The target is a bacterial 4Fe-4S ferredoxin-type domain-containing protein, or possibly one domain of it. Its binding site combines strands from both ends of the chain with nearby loops, and the binder is a nanobody of 119 residues.

Target sequence: MQLKMPWIDRALCKRELDCKAALNCKKKAFHVQPASMDEPGLAAEFPLIDLEECKRCGDCEKACANHAVKMI

Starting nanobody: EVQLVESGGGVVQPGGSLRLSCAASGSIRSTDNLAWYRQAPGKQRELVALIVLESHIYSADSVKGRFTISRVNAKDTVYLQMNSLRPEDTALYYCYMERYRHGILYDYWGQGTLVTVSS

Computed backbone of the complex, before any changes:
């Protein structure tokens, strides 16, 4: 049985600078990217997840109001 | 640079099957994440199936048991086998790839192939 890993569904992710998934990651494995020059309030790129830091707890899936984070 | 080109879409009756193909212009690496998305008219684009590191496979609940994603790296091709098709599966289907380059995540989208399921 494989331990599930987080994945970001880009069809649902809004690239918000105040991303709740990142704010609720206790291991700081979920990284919001720098602010967009063209889109106020949004990051230039989708968040990144450092799978070596991630402890597979699933808090990011629960925290994302857009349901963009999936434990797969 | 990677370019993705989908094929295999068409018109099929309910209960039928189709296999979608996605050819990558560059080599597909074992570390690339590959997925199929779909977008029905008037709906948001949705994840259909995902394969990560050749071993982590996810399918949306609406297609679970009916659709299978696969990859053949030697052919630089991603497939979506669609069985037991339903009218609600009618959509434009997109091939999608994620690749890390120098610590930066890049995503690539195909142009889409249309699947119509109608009686």
């Amino acid at each position: 049985m494989q331990l599930k890993m987080p994945w970001i569904d880009r069809a649902l992710c809004k690239r918000e600078l105040d991303c709740k998934a990142a704010l609720n990651c206790k291991k700081k494995a979920f990284h919001v990217q720098p602010a967009s020059m063209d889109e106020p309030g949004l990051a230039a790129e989708f968040p990144l997840i450092d799978l070596e830091e991630c402890k597979r707890c699933g808090d990011c899936e629960k925290a994302c109001a857009n349901h963009a984070v999936k434990m797969i | 640079e990677v370019q993705l080109v989908e094929s295999g879409g068409g018109v099929v009756q309910p209960g039928g099957s189709l296999r979608l193909s996605c050819a990558a212009s560059g080599s597909i690496r074992s570390t690339d994440n590959l997925a199929w998305y779909r977008q029905a008219p008037g709906k948001q684009r949705e994840l259909v199936a995902l394969i990560v590191l050749e071993s982590h496979i996810y399918s949306a609940d609406s297609v679970k048991g009916r659709f299978t994603i696969s990859r053949v790296n030697a052919k630089d091709t991603v497939y979506l086998q669609m069985n037991s098709l339903r009218p609600e599966d009618t959509a434009l289907y997109y091939c999608y790839m994620e690749r890390y380059r120098h610590g930066i995540l890049y995503d690539y989208w195909g142009q889409g192939t249309l699947v119509t399921v109608s009686s």

All structures and binding effects described here are inferred by computation rather than observed. Numbering runs sequentially along each chain, not by an antibody scheme.

At the start, binder L47, L50, V52 and Y58 cover the target's strand residues M5, W7, K70 and I72, while binder Y37 meets target D9 and A11. In the binder's CDR3 loop, Y96, E98 and D107 engage target R10, and L105 rests on target L48. Each mutant is made from and compared with the template, meaning the best design so far.

Would you keep or drop a mutant with E to R at position 98?

Prediction: Drop it; binding is expected to suffer. Binder E98 forms a hydrogen bond with target W7 and a salt bridge with target R10. The mutant cannot be placed reliably, plausibly because arginine brings a positive charge up against another.

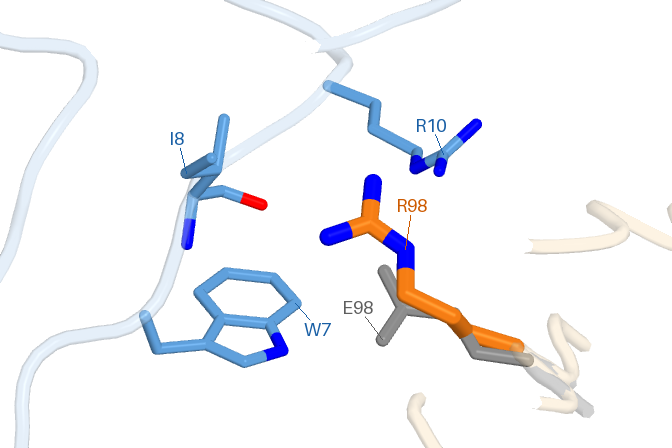
E to R at position 98 is laid onto the template's pose near target W7, I8 and R10, with the old side chain gray, the new one orange and target residues blue. Only one of the repeated predictions is pictured each time, with dashes for its possible hydrogen bonds; a bond that most other predictions lack is treated as absent in the text.

Your budget covers only mutants that improve binding. Does R to S at position 29 with H to R at position 102 qualify?

Prediction: It doesn't; computed binding is about flat, and the template stays. Neither binder R29 in CDR1 nor H102 in CDR3 touches the target steadily, so there may be little to lose. The mutant's placement is uncertain, however, leaving its contacts unknown.

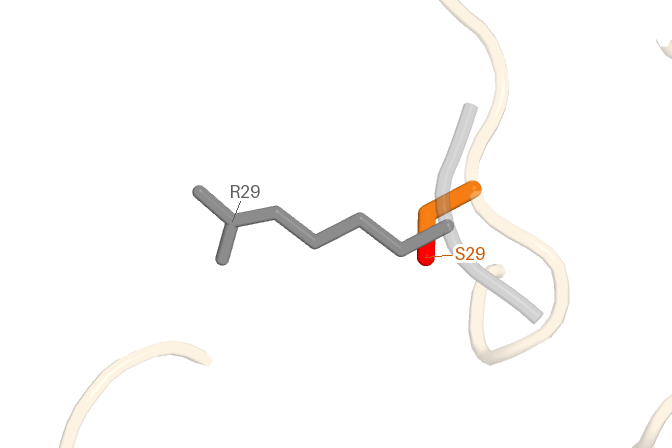
R to S at position 29, with no target residue close enough to be drawn.

Would you expect Y to W at position 58 with D to Q at position 107 to destabilise the complex?

Prediction: No, the complex is likely stabilised, and this mutant becomes the template. In CDR2, W58 lies against target K70 and I72 as tyrosine did, while binder V52 gains contact with target W7 and binder H56 with target I72. Binder Q107 gives up the salt bridge to target R10, only grazing it and F46. The broader ring may improve packing, but neither substitution is tested alone.

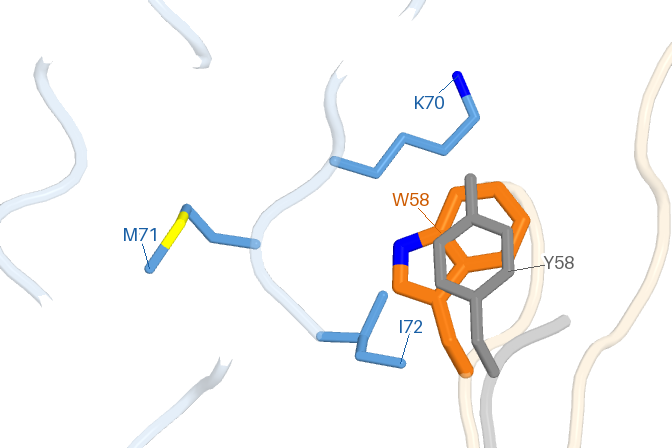
Y to W at position 58, beside target K70, M71 and I72.

Might Y to Q at position 100 with G to W at position 103 make the nanobody bind more poorly?

Prediction: No; it should bind far better, and both substitutions enter the template. Binder position 100 keeps its contact with target L48. Where glycine hardly reached L48, W103 lies against target H31, L48 and D50 and makes a backbone hydrogen bond with Q33. Binder L105 also gains contact with L48. The added CDR3 surface is a likely cause, though Q100 may contribute.

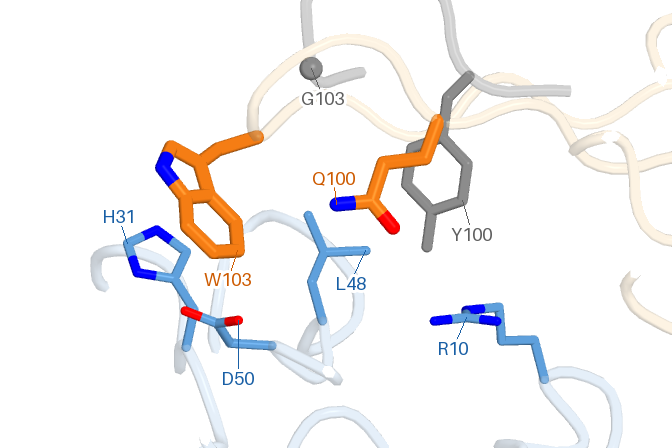
G to W at position 103 and Y to Q at position 100, with target R10, H31, L48 and D50.

Which label fits E to Y at position 98 with Q to L at position 100: beneficial, detrimental or neutral?

Prediction: Detrimental. Binder Y98 hydrogen-bonds to target R10 but loses glutamate's salt bridge and its bond to target W7. Binder L100 still touches target L48. Although binder N33 picks up a hydrogen bond to W7, this apparently cannot make up for the missing charge pair.

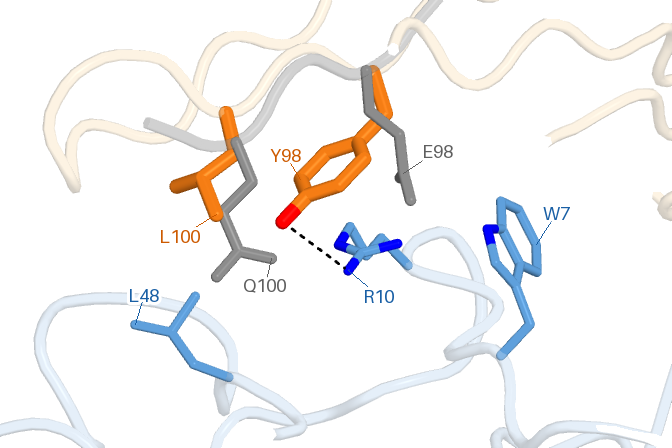
E to Y at position 98 and Q to L at position 100, with target W7, R10 and L48.

Would you keep or drop L to R at position 50 with L to M at position 53?

Prediction: Drop it; modelled binding suffers badly. In the template's CDR2, L50 sits against target W7 and I72, and L53 against target M5. No dependable arrangement emerges for the mutant. Burying a charge on this nonpolar patch is probably costly, though either substitution could matter.

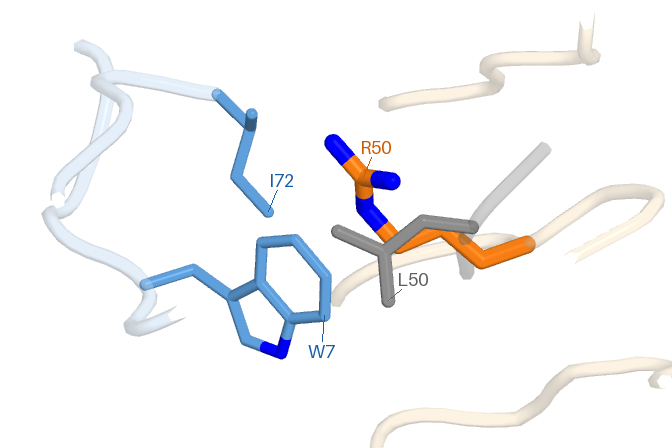
L to R at position 50, beside target W7 and I72.

If you can afford only improvements, does L to F at position 50 with L to W at position 53 qualify?

Prediction: It doesn't; expected binding falls steeply. The leucines' fit against target W7, I72 and M5 gives way to an uncertain placement. Both replacements are hydrophobic, which suggests that size and shape also matter here.

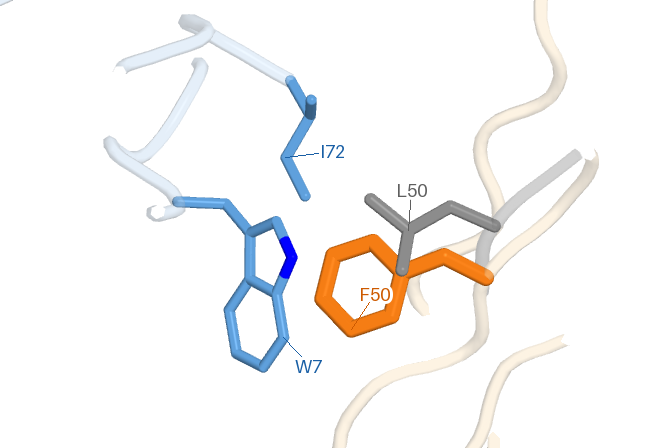
L to F at position 50, with target W7 and I72.

Would L to N at position 50 with Y to L at position 96 destabilise the complex?

Prediction: Yes, it is likely much less stable. Binder N50 only brushes target W7 and I72, while position 96 is marginal to target W7 and R10 before and after. Binder E98 loses its hold on W7, and W103 its backbone bond with target Q33. Small, polar asparagine probably covers the patch poorly.

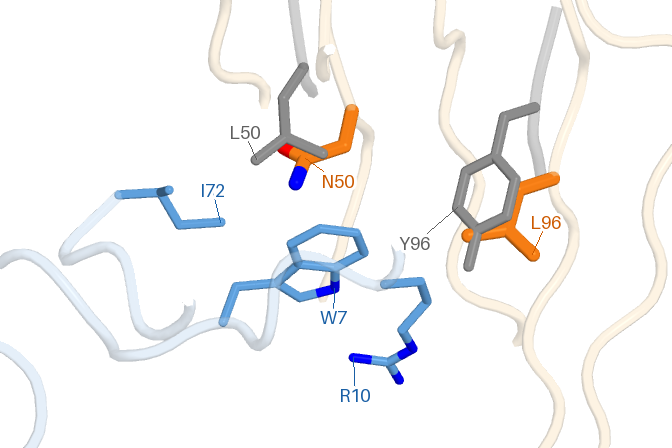
L to N at position 50 and Y to L at position 96, near target W7, R10 and I72.

Might H to N at position 56 with W to G at position 103 weaken binding?

Prediction: Yes, poorer binding is expected. Binder H56 touches target Q2, M5 and I72 and hydrogen-bonds to Q2 and the L3 backbone, whereas asparagine scarcely reaches M5. Binder G103 gives up nearly all of tryptophan's contacts, and Q100 and L105 lose target L48. Both loops lose contact, so both may share the cost.

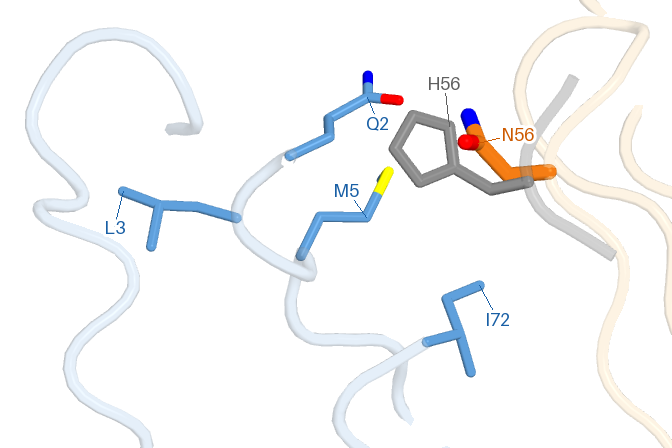
H to N at position 56, with target Q2, L3, M5 and I72.

Is H to I at position 56 with Q to E at position 100 beneficial, detrimental or neutral?

Prediction: Beneficial, and the template takes on both. Binder I56 keeps contact with target M5 and I72 but sheds histidine's hydrogen bonds, and E100 still meets target L48. Binder W103 loses its backbone bond with target Q33. Isoleucine may suit its nonpolar neighbours, but the contacts alone do not explain the gain.

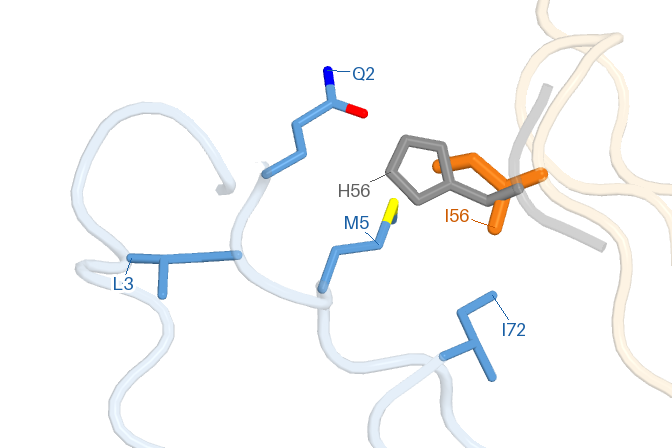
H to I at position 56, with target Q2, L3, M5 and I72.

Would you keep or drop V to L at position 52 with W to G at position 103?

Prediction: Drop it; binding should be far weaker. Binder L52 touches target M5, W7 and I72 just as valine does. Glycine, however, loses tryptophan's packing on target H31, L48 and D50, and binder E100 and L105 also let go of L48. That makes position 103 the likelier cause.

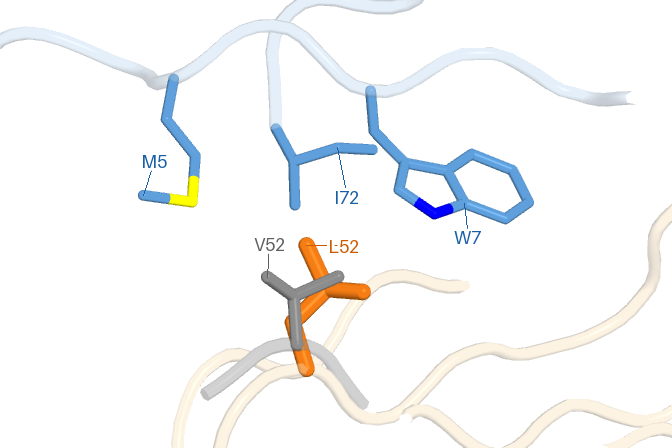
V to L at position 52, beside target M5, W7 and I72.

With funds only for tighter binders, does L to F at position 50 qualify on its own?

Prediction: It doesn't; computed binding drops sharply. With leucine's contact on target W7 and I72 altered, the nanobody has no convincing placement. This substitution is enough to do the damage, perhaps because a rigid ring cannot fit the space leucine fills.

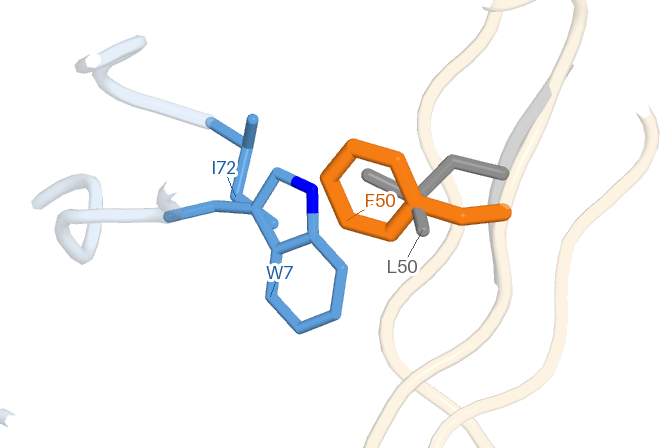
L to F at position 50, next to target W7 and I72.

Would you expect L to E at position 50 to destabilise the complex?

Prediction: Yes, severe destabilisation is likely. The mutant's position on the target is unresolved. A carboxylate between target W7 and I72 would presumably shed water without finding a compensating charge, a price leucine never pays.

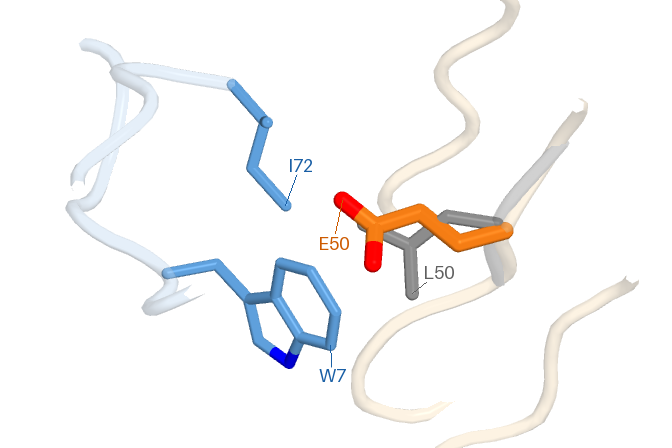
L to E at position 50, laid onto the template's pose near target W7 and I72.

Might a mutant with L to D at position 105 bind more poorly?

Prediction: Yes, weaker binding is expected. Binder L105 touches target R10 and L48. Aspartate forms a salt bridge with R10 but leaves L48, suggesting that nonpolar contact is worth more here than another charge pair.

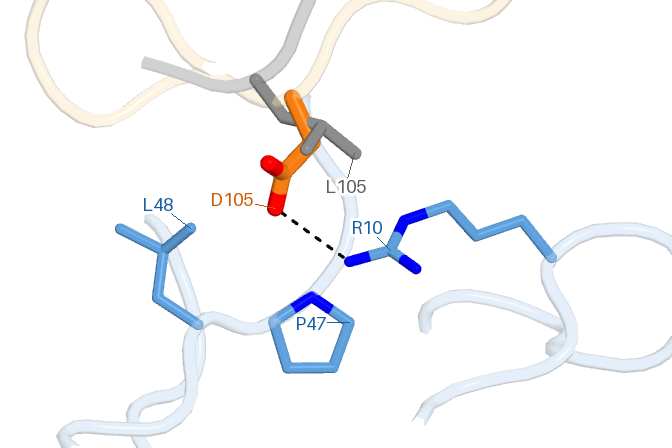
L to D at position 105, with target R10, P47 and L48.

How would you label I to H at position 56 with W to G at position 103: beneficial, detrimental or neutral?

Prediction: Strongly detrimental. Binder H56 retains contact with target M5 and I72, but G103 only skims target L48. Binder E100 and L105 lose L48 too, and Q107 loses target F46. This recurring loss around L48 suggests that tryptophan supports its CDR3 neighbours.

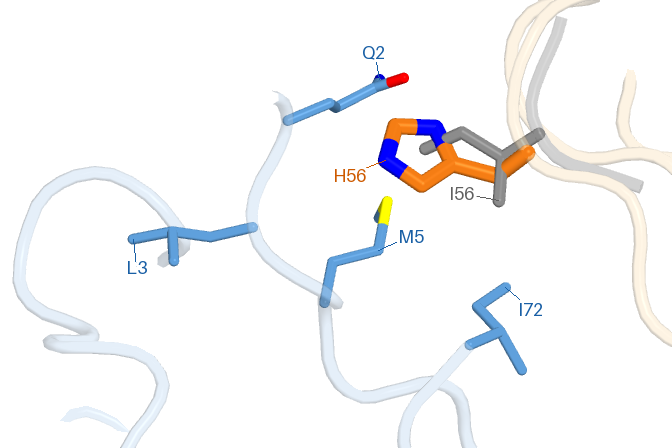
I to H at position 56, near target Q2, L3, M5 and I72.

Would you keep or drop E to M at position 98 with Q to Y at position 107?

Prediction: Drop it; binding is predicted to suffer. Binder Y107 keeps target F46 and adds packing and a hydrogen bond with target E45. Binder M98 touches target R10 but has neither the salt bridge nor the bond to target W7, losses that seem to outweigh those gains.

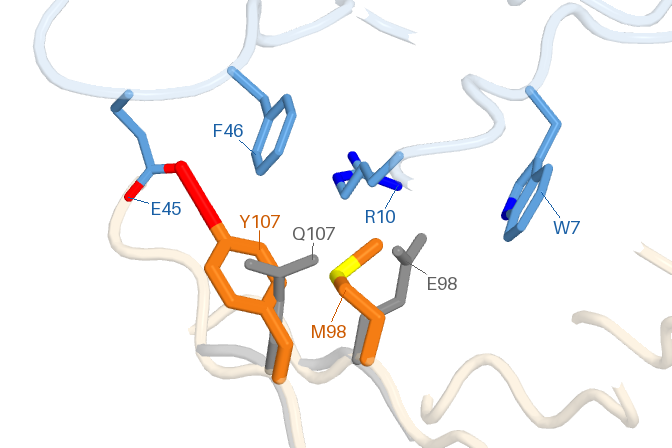
Q to Y at position 107 and E to M at position 98, with target W7, R10, E45 and F46.

On a budget reserved for improved binding, does L to F at position 105 qualify?

Prediction: It qualifies; modelled binding goes up, making this the template. Binder F105 keeps leucine's partners, target R10 and L48, and its ring may suit both arginine's flat charged group and a nonpolar side chain. Binder E98 gains packing on R10, I104 reaches target E45, and W103 regains its backbone bond with target Q33. In exchange, W103 leaves target H31 and D50, and binder E100 leaves L48.

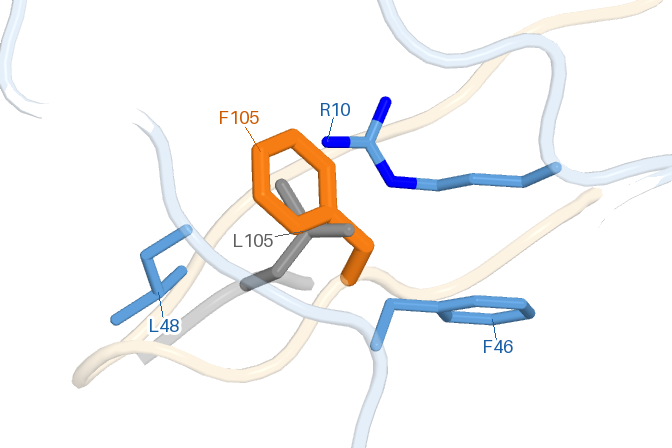
L to F at position 105, beside target R10, F46 and L48.

This last template is the best design overall, carrying I56, W58, E100, W103, F105 and Q107. It is predicted to bind far better than the starting nanobody, with a confidently modelled interface.

Final nanobody: EVQLVESGGGVVQPGGSLRLSCAASGSIRSTDNLAWYRQAPGKQRELVALIVLESIIWSADSVKGRFTISRVNAKDTVYLQMNSLRPEDTALYYCYMERERHWIFYQYWGQGTLVTVSS

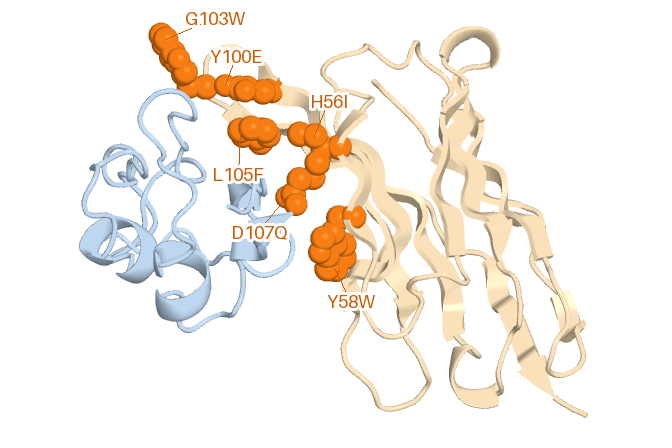
The whole final complex, with the target pale blue, the binder pale orange and side chains that differ from the start as orange spheres.

Over the target's strands, the predictions favor closely fitted hydrophobic side chains. Binder position 50 wants leucine against target W7 and I72: phenylalanine and glutamate each fare far worse alone, as do arginine and asparagine in paired substitutions. Binder L47, V52, I56 and W58 complete the cover, which extends to target M5 and K70, although I56 and W58 each arrive with another substitution.

Around target R10, the predictions favor glutamate at binder position 98, which pairs with the arginine while hydrogen-bonding to target W7. Nearby, binder Y37 hydrogen-bonds to target D9, though it is never varied. Against target L48, they favor large aromatic residues, with tryptophan at binder position 103 and phenylalanine at 105.

In the binder, the predictions argue against charge or aromatic bulk at position 50, loss of the acid at 98, glycine at 103, and trading nonpolar contact for a salt bridge at 105.